The target is Carrier domain-containing protein: MSIAPDTRGARRAGPVDRPSPRGTAPDLELWLTGRVAFHLRRTADEIDPDTPLADYGIDSVAAISICGEIEETYRMAVSPTIAYDFPTVHAIASHVAERLADRAAGREDPS

The starting binder is a nanobody, numbered sequentially along its chain: DVQLVESGGGLVQPGGSLRLSCAASGFLSSFRRVGWFRQAPGKEREFIGAINNRINRAFYAVSVKGRFTISRDNSKNTLYLQMNSLRPEDTAVYYCAASNGSGNPVEDYDYWGQGTLVTVSS

Backbone model:
Amino acid sequence: MSIAPDTRGARRAGPVDRPSPRGTAPDLELWLTGRVAFHLRRTADEIDPDTPLADYGIDSVAAISICGEIEETYRMAVSPTIAYDFPTVHAIASHVAERLADRAAGREDPS
Amino acid sequence: DVQLVESGGGLVQPGGSLRLSCAASGFLSSFRRVGWFRQAPGKEREFIGAINNRINRAFYAVSVKGRFTISRDNSKNTLYLQMNSLRPEDTAVYYCAASNGSGNPVEDYDYWGQGTLVTVSS
């Protein structure tokens, strides 16, 4: 018999609400550089955030995965064309940071 | 026009260290990227690494990661390449380069020095 149940939330013992945004462009850029590196099977110090993602050979599966990671992490709807519209890590991070700033100021409707 | 001048090349034994300098006539911090390339005899020019000046961070080719370090001293307007654990295959002419463009940061550099020779041999 399972004797000492872990409480279902014990390992997540942080807040039960969604995480607070960490939405400055430099923080987003650093985080996103790491995610791109992961999907390319490289390390973050090999990824220049000002280089077009296409020049690293990122494919549509990785781009869609990154889009989903942004949506989950920052609780926002992200166009699946984001890597075409904003073709560098810097451009994506700046775009997401602007949206988070607008949301915090009440200028962007929650979706 | 911007001029880049490398110095510090020479003969060094395997396992040794050497620091290259690149002096610039224009402000290095005003370029989008500044970095180092090398060309061994009979080979194509190879990217070593560069500083992205927007974020002040270096990124490196796999062949030199962990052994080479790029730095910039804005007060002296000089780019450095610290090379440690040198190997005979590091023998090459080393070039300083700078880019203002939005092109490929590995291939699209607009300004180049004349190069400095590094020979790693016993």

All structures and binding outcomes here are computed predictions, not measurements.

## R54L with N104R

What happens when the starting nanobody takes R54L in CDR2 and N104R in CDR3?

The design is predicted to bind worse, so the starting sequence stays as the parent, the best design so far. The binder's Arg54 forms salt bridges with the target's Glu29 and Asp50, and both hydrogen-bonds to and rests against its His90. Leucine offers neither charge nor side-chain hydrogen bonds. The binder's Asn104 only grazes the target's Asp55, making the loss of Arg54 the likelier cause, although the mutant cannot be placed reliably.

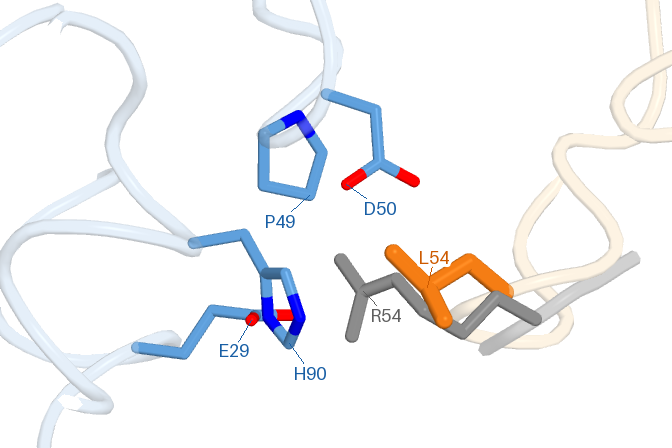
R54L laid onto the parent's pose, with the old side chain gray, the new one orange, and target residues Glu29, Pro49, Asp50 and His90 blue. In every panel, a dashed line is a polar contact in that particular model; only those that persist from model to model count as bonds in the text.

## R57I

How does the CDR2 mutation R57I fare by itself?

Predicted affinity decreases, and the parent is kept. The binder's Arg57 makes only glancing contact with the target's Leu30, and the mutant has no dependable pose, so contacts do not explain the result. Losing a positive charge near an acidic surface may contribute.

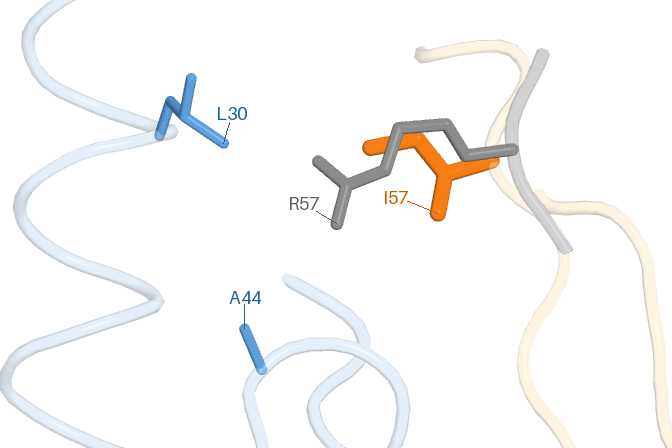
R57I overlaid on the parent's pose, near target residues Leu30 and Ala44.

## R33A with R57K

What comes of pairing R33A in CDR1 with R57K?

This design is predicted to bind worse and is set aside. The parent's Arg33 just reaches the target's Asp48 and Asp50, while its Arg57 brushes the target's Leu30. Lysine preserves a positive charge and alanine does not, so weaker attraction to the aspartates is plausible. Neither mutation is isolated, however, and the new contacts are uncertain.

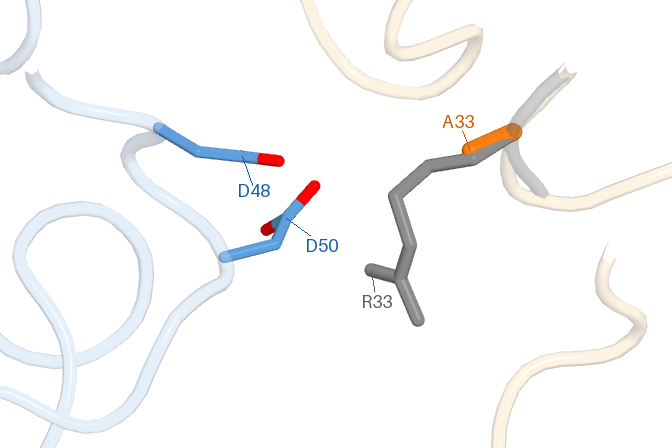
R33A on the parent's pose, beside target residues Asp48 and Asp50.

## N104Y with P105T

What do the neighboring CDR3 mutations N104Y and P105T do?

Predicted affinity increases greatly, and this design becomes the parent. Where the binder's Asn104 hardly met the target's Asp55, Tyr104 hydrogen-bonds to the target's Asp48 and lies against Asp48 and Thr51. The binder's Pro105 rested on that threonine, whereas Thr105 makes no lasting contact.

The nanobody also shifts. Its Arg33 gains a salt bridge to the target's Asp48 and a hydrogen bond to Thr51, and its Asn52 settles against the same aspartate. The gain could reflect the tyrosine, a loop freed from proline's rigidity, or both.

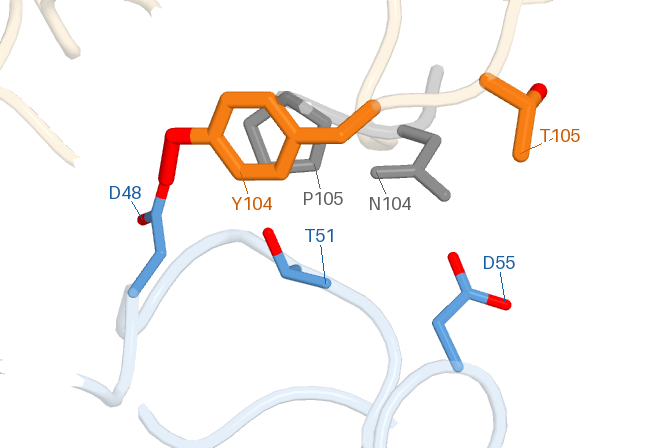
N104Y and P105T with target residues Asp48, Thr51 and Asp55.

## R54L with Y104K

How does this new parent respond to R54L and Y104K?

The design is predicted to bind far worse, and neither mutation is kept. Leucine cannot reproduce the polar bonds from the binder's Arg54 to the target's Glu29, Asp50 and His90. Lysine lacks the ring that the binder's Tyr104 lays against the target's Asp48 and Thr51. Either loss could matter, and no trustworthy pose shows where the replacements go.

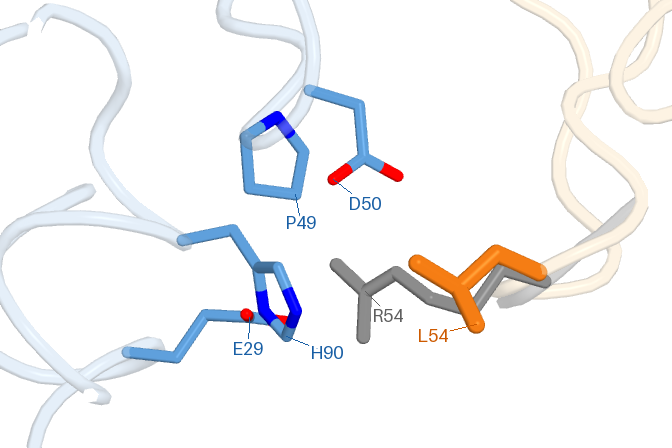
R54L superimposed on the parent's pose, among target residues Glu29, Pro49, Asp50 and His90.

## R54Y with R57W

What if R54Y and R57W put aromatic rings into CDR2?

Predicted affinity decreases sharply, leaving the parent in place. The binder's Arg57 only skims the target's Ala44 and Asp45, but its Arg54 pairs with the target's Glu29 and Asp50, as neutral tyrosine cannot. The mutant's position is unresolved; trading positive charge for bulk probably suits this acidic patch poorly.

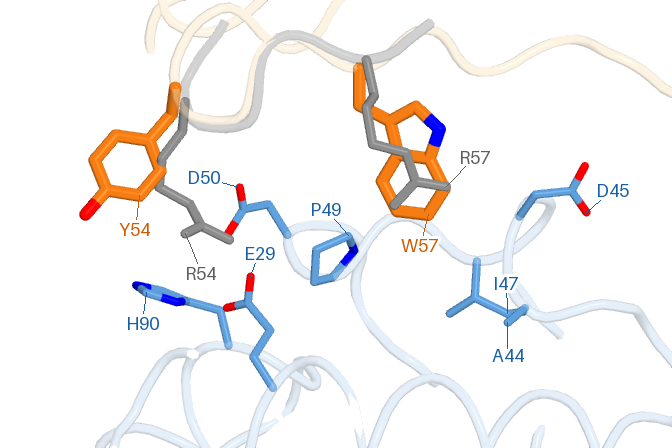
R54Y and R57W on the parent's pose, with target residues including Glu29, Asp45, Asp50 and His90.

## I55F with F59K

What is the effect of I55F and F59K, both in CDR2?

The pair is predicted to bind worse and is dropped. The binder's Ile55 sits against the target's Pro49, while the larger Phe55 spreads along target residues Glu46 through Pro49. The binder's Phe59 covers the target's Glu46, Ile47 and Asp48, whereas Lys59 instead hydrogen-bonds to the target's Thr51. The nanobody adopts a different pose, and the broader contact at position 55 may not compensate for losing the ring at 59.

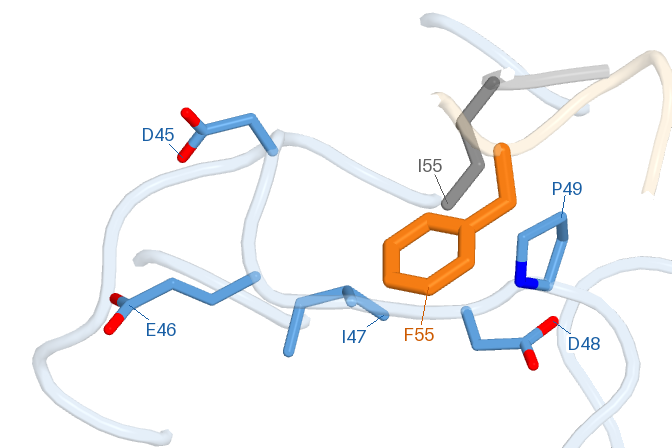
I55F with the parent laid onto the new pose, alongside target residues Asp45 through Pro49.

## I55V with Y104N

Where does I55V lead when Y104N restores the starting asparagine?

This design is predicted to bind better and becomes the parent, carrying Val55 and Thr105. Valine, a little smaller than isoleucine, keeps the nonpolar contact with the target's Pro49. The binder's Asn104 gives up the tyrosine's hydrogen bond and packing, merely brushing the target's Asp48, Thr51 and Asp55, while the binder's Phe59 gains contact with the target's Asp45. Tyr104 thus appears dispensable here, though the contacts do not reveal which mutation helps.

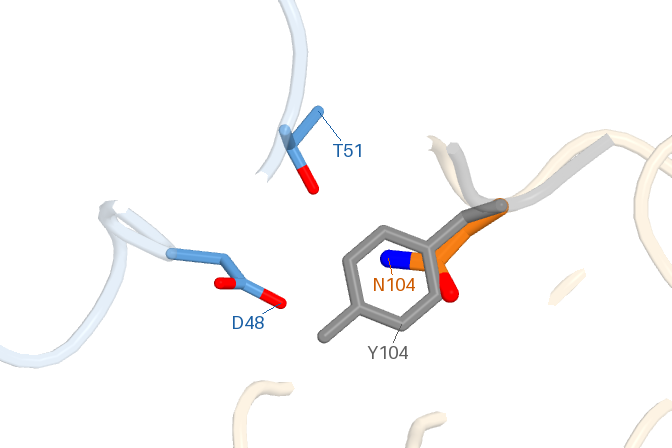
Y104N beside target residues Asp48 and Thr51.

## N52G with G103D

How do N52G in CDR2 and G103D in CDR3 affect the design?

It is predicted to bind far worse, so the parent stands. Glycine removes the side chain of the binder's Asn52, a residue that hydrogen-bonds to the target's Asp48 and Asp50. The binder's Gly103 lies at the edge of the target's Thr51, Pro52 and Asp55, where an aspartate could bring crowding and repulsion. Both explanations are tentative, since the mutant has no reliable pose.

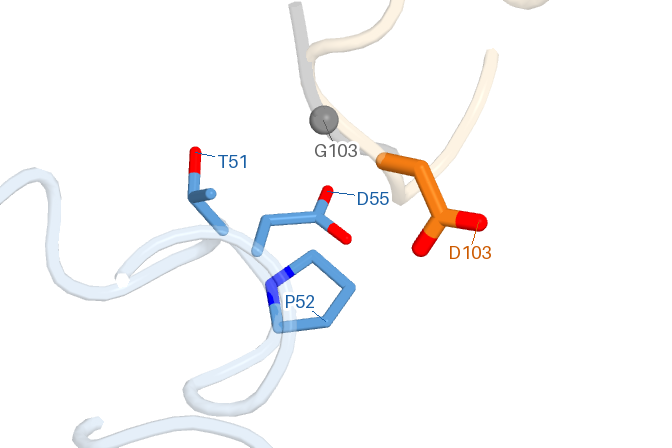
G103D overlaid on the parent's pose, near target residues Thr51, Pro52 and Asp55.

## A58Y with F59N

What follows when A58Y and F59N move an aromatic ring one position along CDR2?

A large decrease in predicted affinity follows, and both mutations are discarded. The parent's Ala58 scarcely meets the target's Asp45, whereas its Phe59 lies across the target's Asp45, Ile47, Asp48 and Pro49. Small, polar asparagine is unlikely to cover that stretch, and tyrosine may fit poorly next door. The new arrangement remains uncertain.

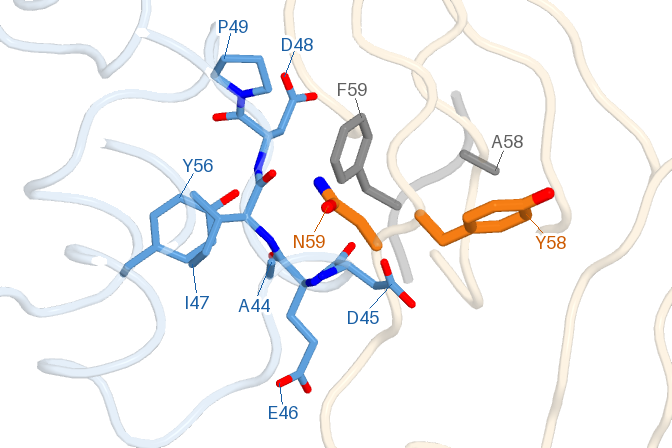
A58Y and F59N with target residues Ala44 through Pro49 and Tyr56.

## R57V with F59E

And what about R57V together with F59E?

The design is predicted to bind much worse and is not retained. The binder's Arg57 has only a marginal contact with the target's Ala44, but replacing the binder's Phe59 puts a carboxylate where a ring lay beside the target's Asp45 and Asp48. Lost packing and a more negative binder are reasonable suspects, with no firm pose to confirm either.

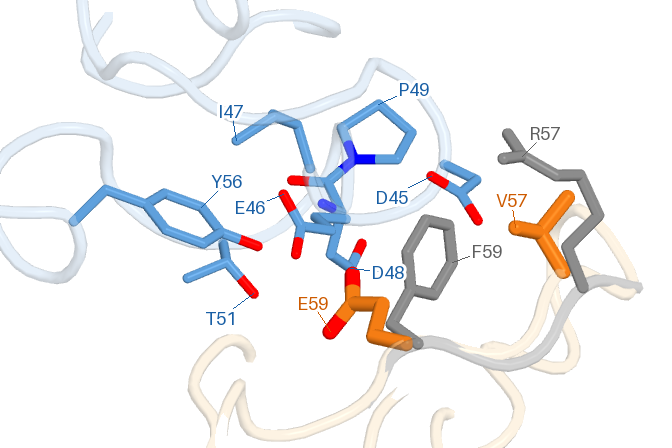
R57V and F59E on the parent's pose, with target residues including Asp45, Ile47, Asp48 and Pro49.

## R33L with N104S

How does a design with R33L and N104S compare with the parent?

Its predicted affinity decreases steeply, so the parent is unchanged. The binder's Arg33 forms a salt bridge with the target's Asp48 and hydrogen-bonds to the target's Thr51 and Asp50 backbone. A leucine side chain can do none of this. The binder's Asn104 is only lightly engaged, which points toward R33L, though this design has no clear pose and does not separate the mutations.

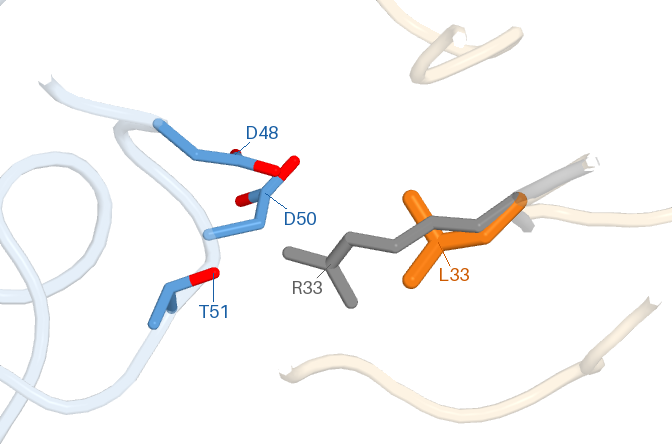
R33L laid onto the parent's pose, facing target residues Asp48, Asp50 and Thr51.

## R54Y

What does R54Y do without a partner mutation?

It is predicted to make binding far worse and is not kept. The mutant cannot be positioned with confidence, but the cost now belongs to one substitution. Tyrosine could in principle rest against the target's His90, as the binder's Arg54 does, yet it cannot form the salt bridges to the target's Glu29 and Asp50. Arginine's charge and reach seem to be what this site favors.

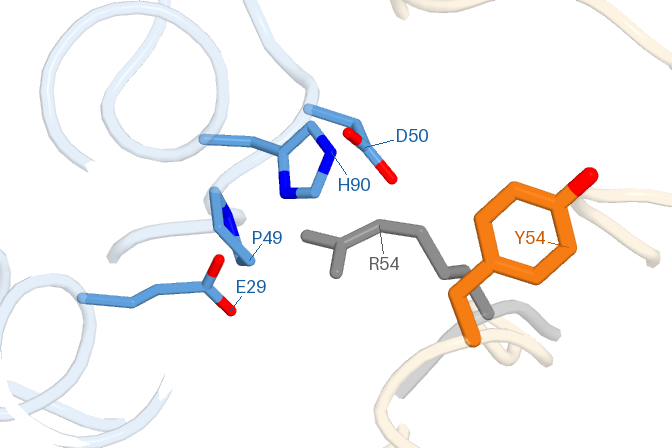
R54Y among target residues Glu29, Pro49, Asp50 and His90.

## T105R

What changes with T105R in CDR3?

Predicted affinity increases, and the design becomes the parent. The binder's Thr105 has no persistent partner, whereas Arg105 forms a salt bridge with Asp55 on a target helix. The long, positive side chain probably helps by reaching an acid that threonine leaves unpaired.

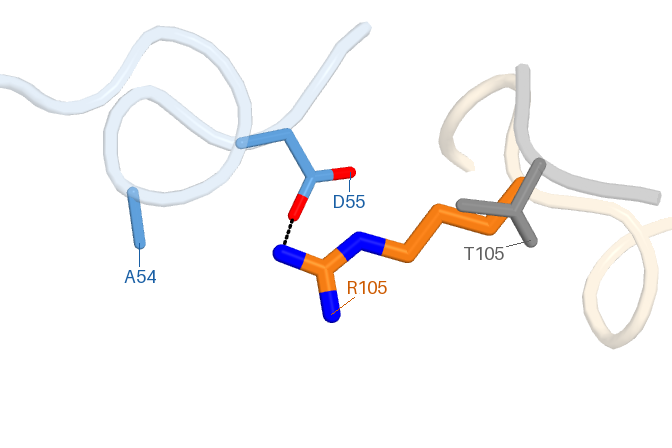
T105R beside target residues Ala54 and Asp55.

## R54D with D108N

What results from combining R54D with D108N in CDR3?

The design is predicted to bind far worse, and the parent is retained. The binder's Asp54 holds none of Arg54's contacts with the target's Glu29, Asp50 and His90. The binder's Asp108 sits near the like-charged target Asp55, and Asn108 removes that pairing without making a stable contact.

Elsewhere, the binder's Arg32 gains a salt bridge to the target's Asp50 and its Ser102 presses against that residue, but its Arg33 loses the hydrogen bonds to the target's Asp50 backbone and Thr51. Charge reversal at 54 probably outweighs any relief at 108.

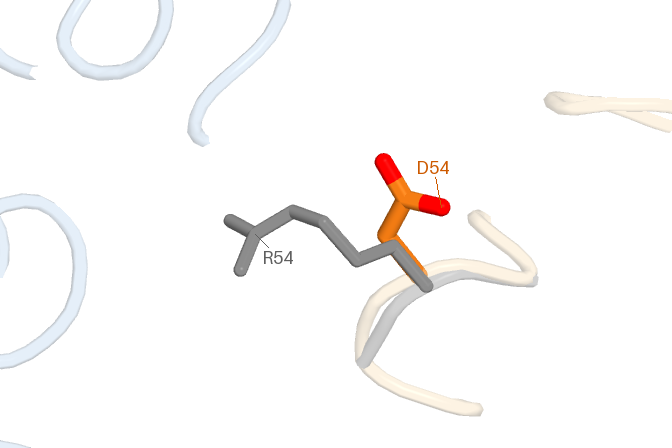
R54D with the parent laid onto the new pose and no target residue near enough to draw.

## R33L

How does R33L fare alone?

Predicted affinity decreases greatly, and the mutation is dropped. Although the mutant's placement is uncertain, leucine cannot replace the polar bonds from the binder's Arg33 to the target's Asp48, Asp50 and Thr51. This suggests that R33L is also enough to explain the earlier loss alongside N104S.

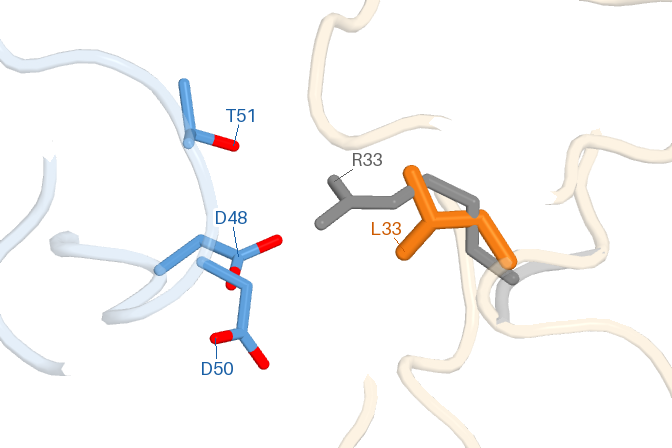
R33L on the parent's pose, next to target residues Asp48, Asp50 and Thr51.

## R33K with N52H

What happens with R33K and N52H, which keep both positions polar?

The design is predicted to bind far worse and does not replace the parent. The binder's Lys33 forms a salt bridge with the target's Asp50, in place of arginine's bonds to Asp48, Thr51 and the Asp50 backbone. The binder's His52 keeps asparagine's hydrogen bond to the target's Asp48 but loses the one to Asp50, leaning on Pro49 and Asp50 instead.

As the pose shifts, the binder's Arg32 bonds to the target's Glu29, Asp50 and His90. Meanwhile, the binder's Arg54 loses its Asp50 salt bridge and His90 packing, and its Lys65 loses a salt bridge to the target's Glu46. Side-chain shape seems to matter as well as polarity, though neither mutation can be blamed alone.

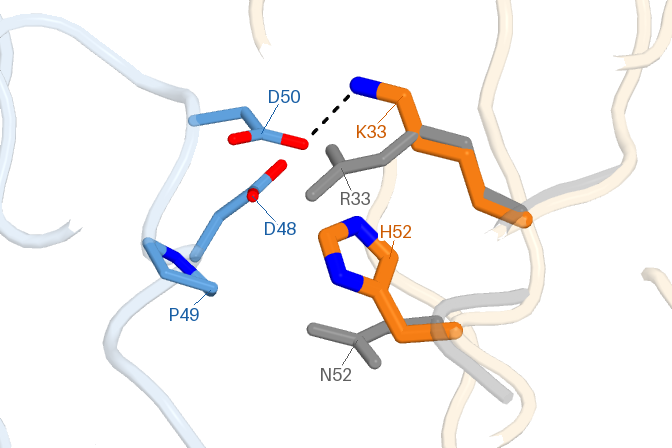
R33K and N52H with the parent laid onto the new pose, near target residues Asp48, Pro49 and Asp50.

## What does this target want from a binder?

The best design overall differs from the start by I55V and P105R: DVQLVESGGGLVQPGGSLRLSCAASGFLSSFRRVGWFRQAPGKEREFIGAINNRVNRAFYAVSVKGRFTISRDNSKNTLYLQMNSLRPEDTAVYYCAASNGSGNRVEDYDYWGQGTLVTVSS

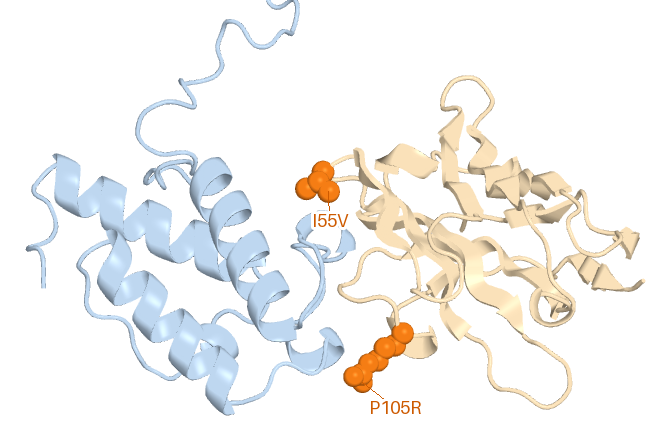
The whole final complex, with the target pale blue, the binder pale orange and the side chains that differ from the start as orange spheres.

This design is predicted to bind far better than the start, with moderate confidence in its modelled interface. The predictions favor positive charges and hydrogen-bond donors arranged around the target's acidic Asp48 to Thr51 loop. The clearest preferences are for the binder's Arg33, which engages that loop, and its Arg54, which spans the target's Glu29, Asp50 and His90. The binder's Arg105 adds a salt bridge to the target's Asp55. Arginine is also preferred to isoleucine at binder position 57, which in the final design hydrogen-bonds to the target's Asp45 backbone.

With less certainty, because they change only in paired mutations, the predictions favor the binder's Asn52 for bonding to the loop's aspartates, a compact nonpolar residue at 55, and aromatic Phe59 across the target's Ile47 to Pro49. The binder's framework Lys65 pairs with the target's Asp45 and Glu46, and its Ser102 bonds to the target's Asp50 backbone, but neither is tested by mutation.

The predictions argue against nonpolar replacements for the binder's Arg33, neutral or acidic replacements for its Arg54, and polar or charged replacements for its Phe59. Every design that introduces an acidic residue is predicted to bind far worse, while added positive charge appears useful only where it reaches a partner and leaves the central contacts intact.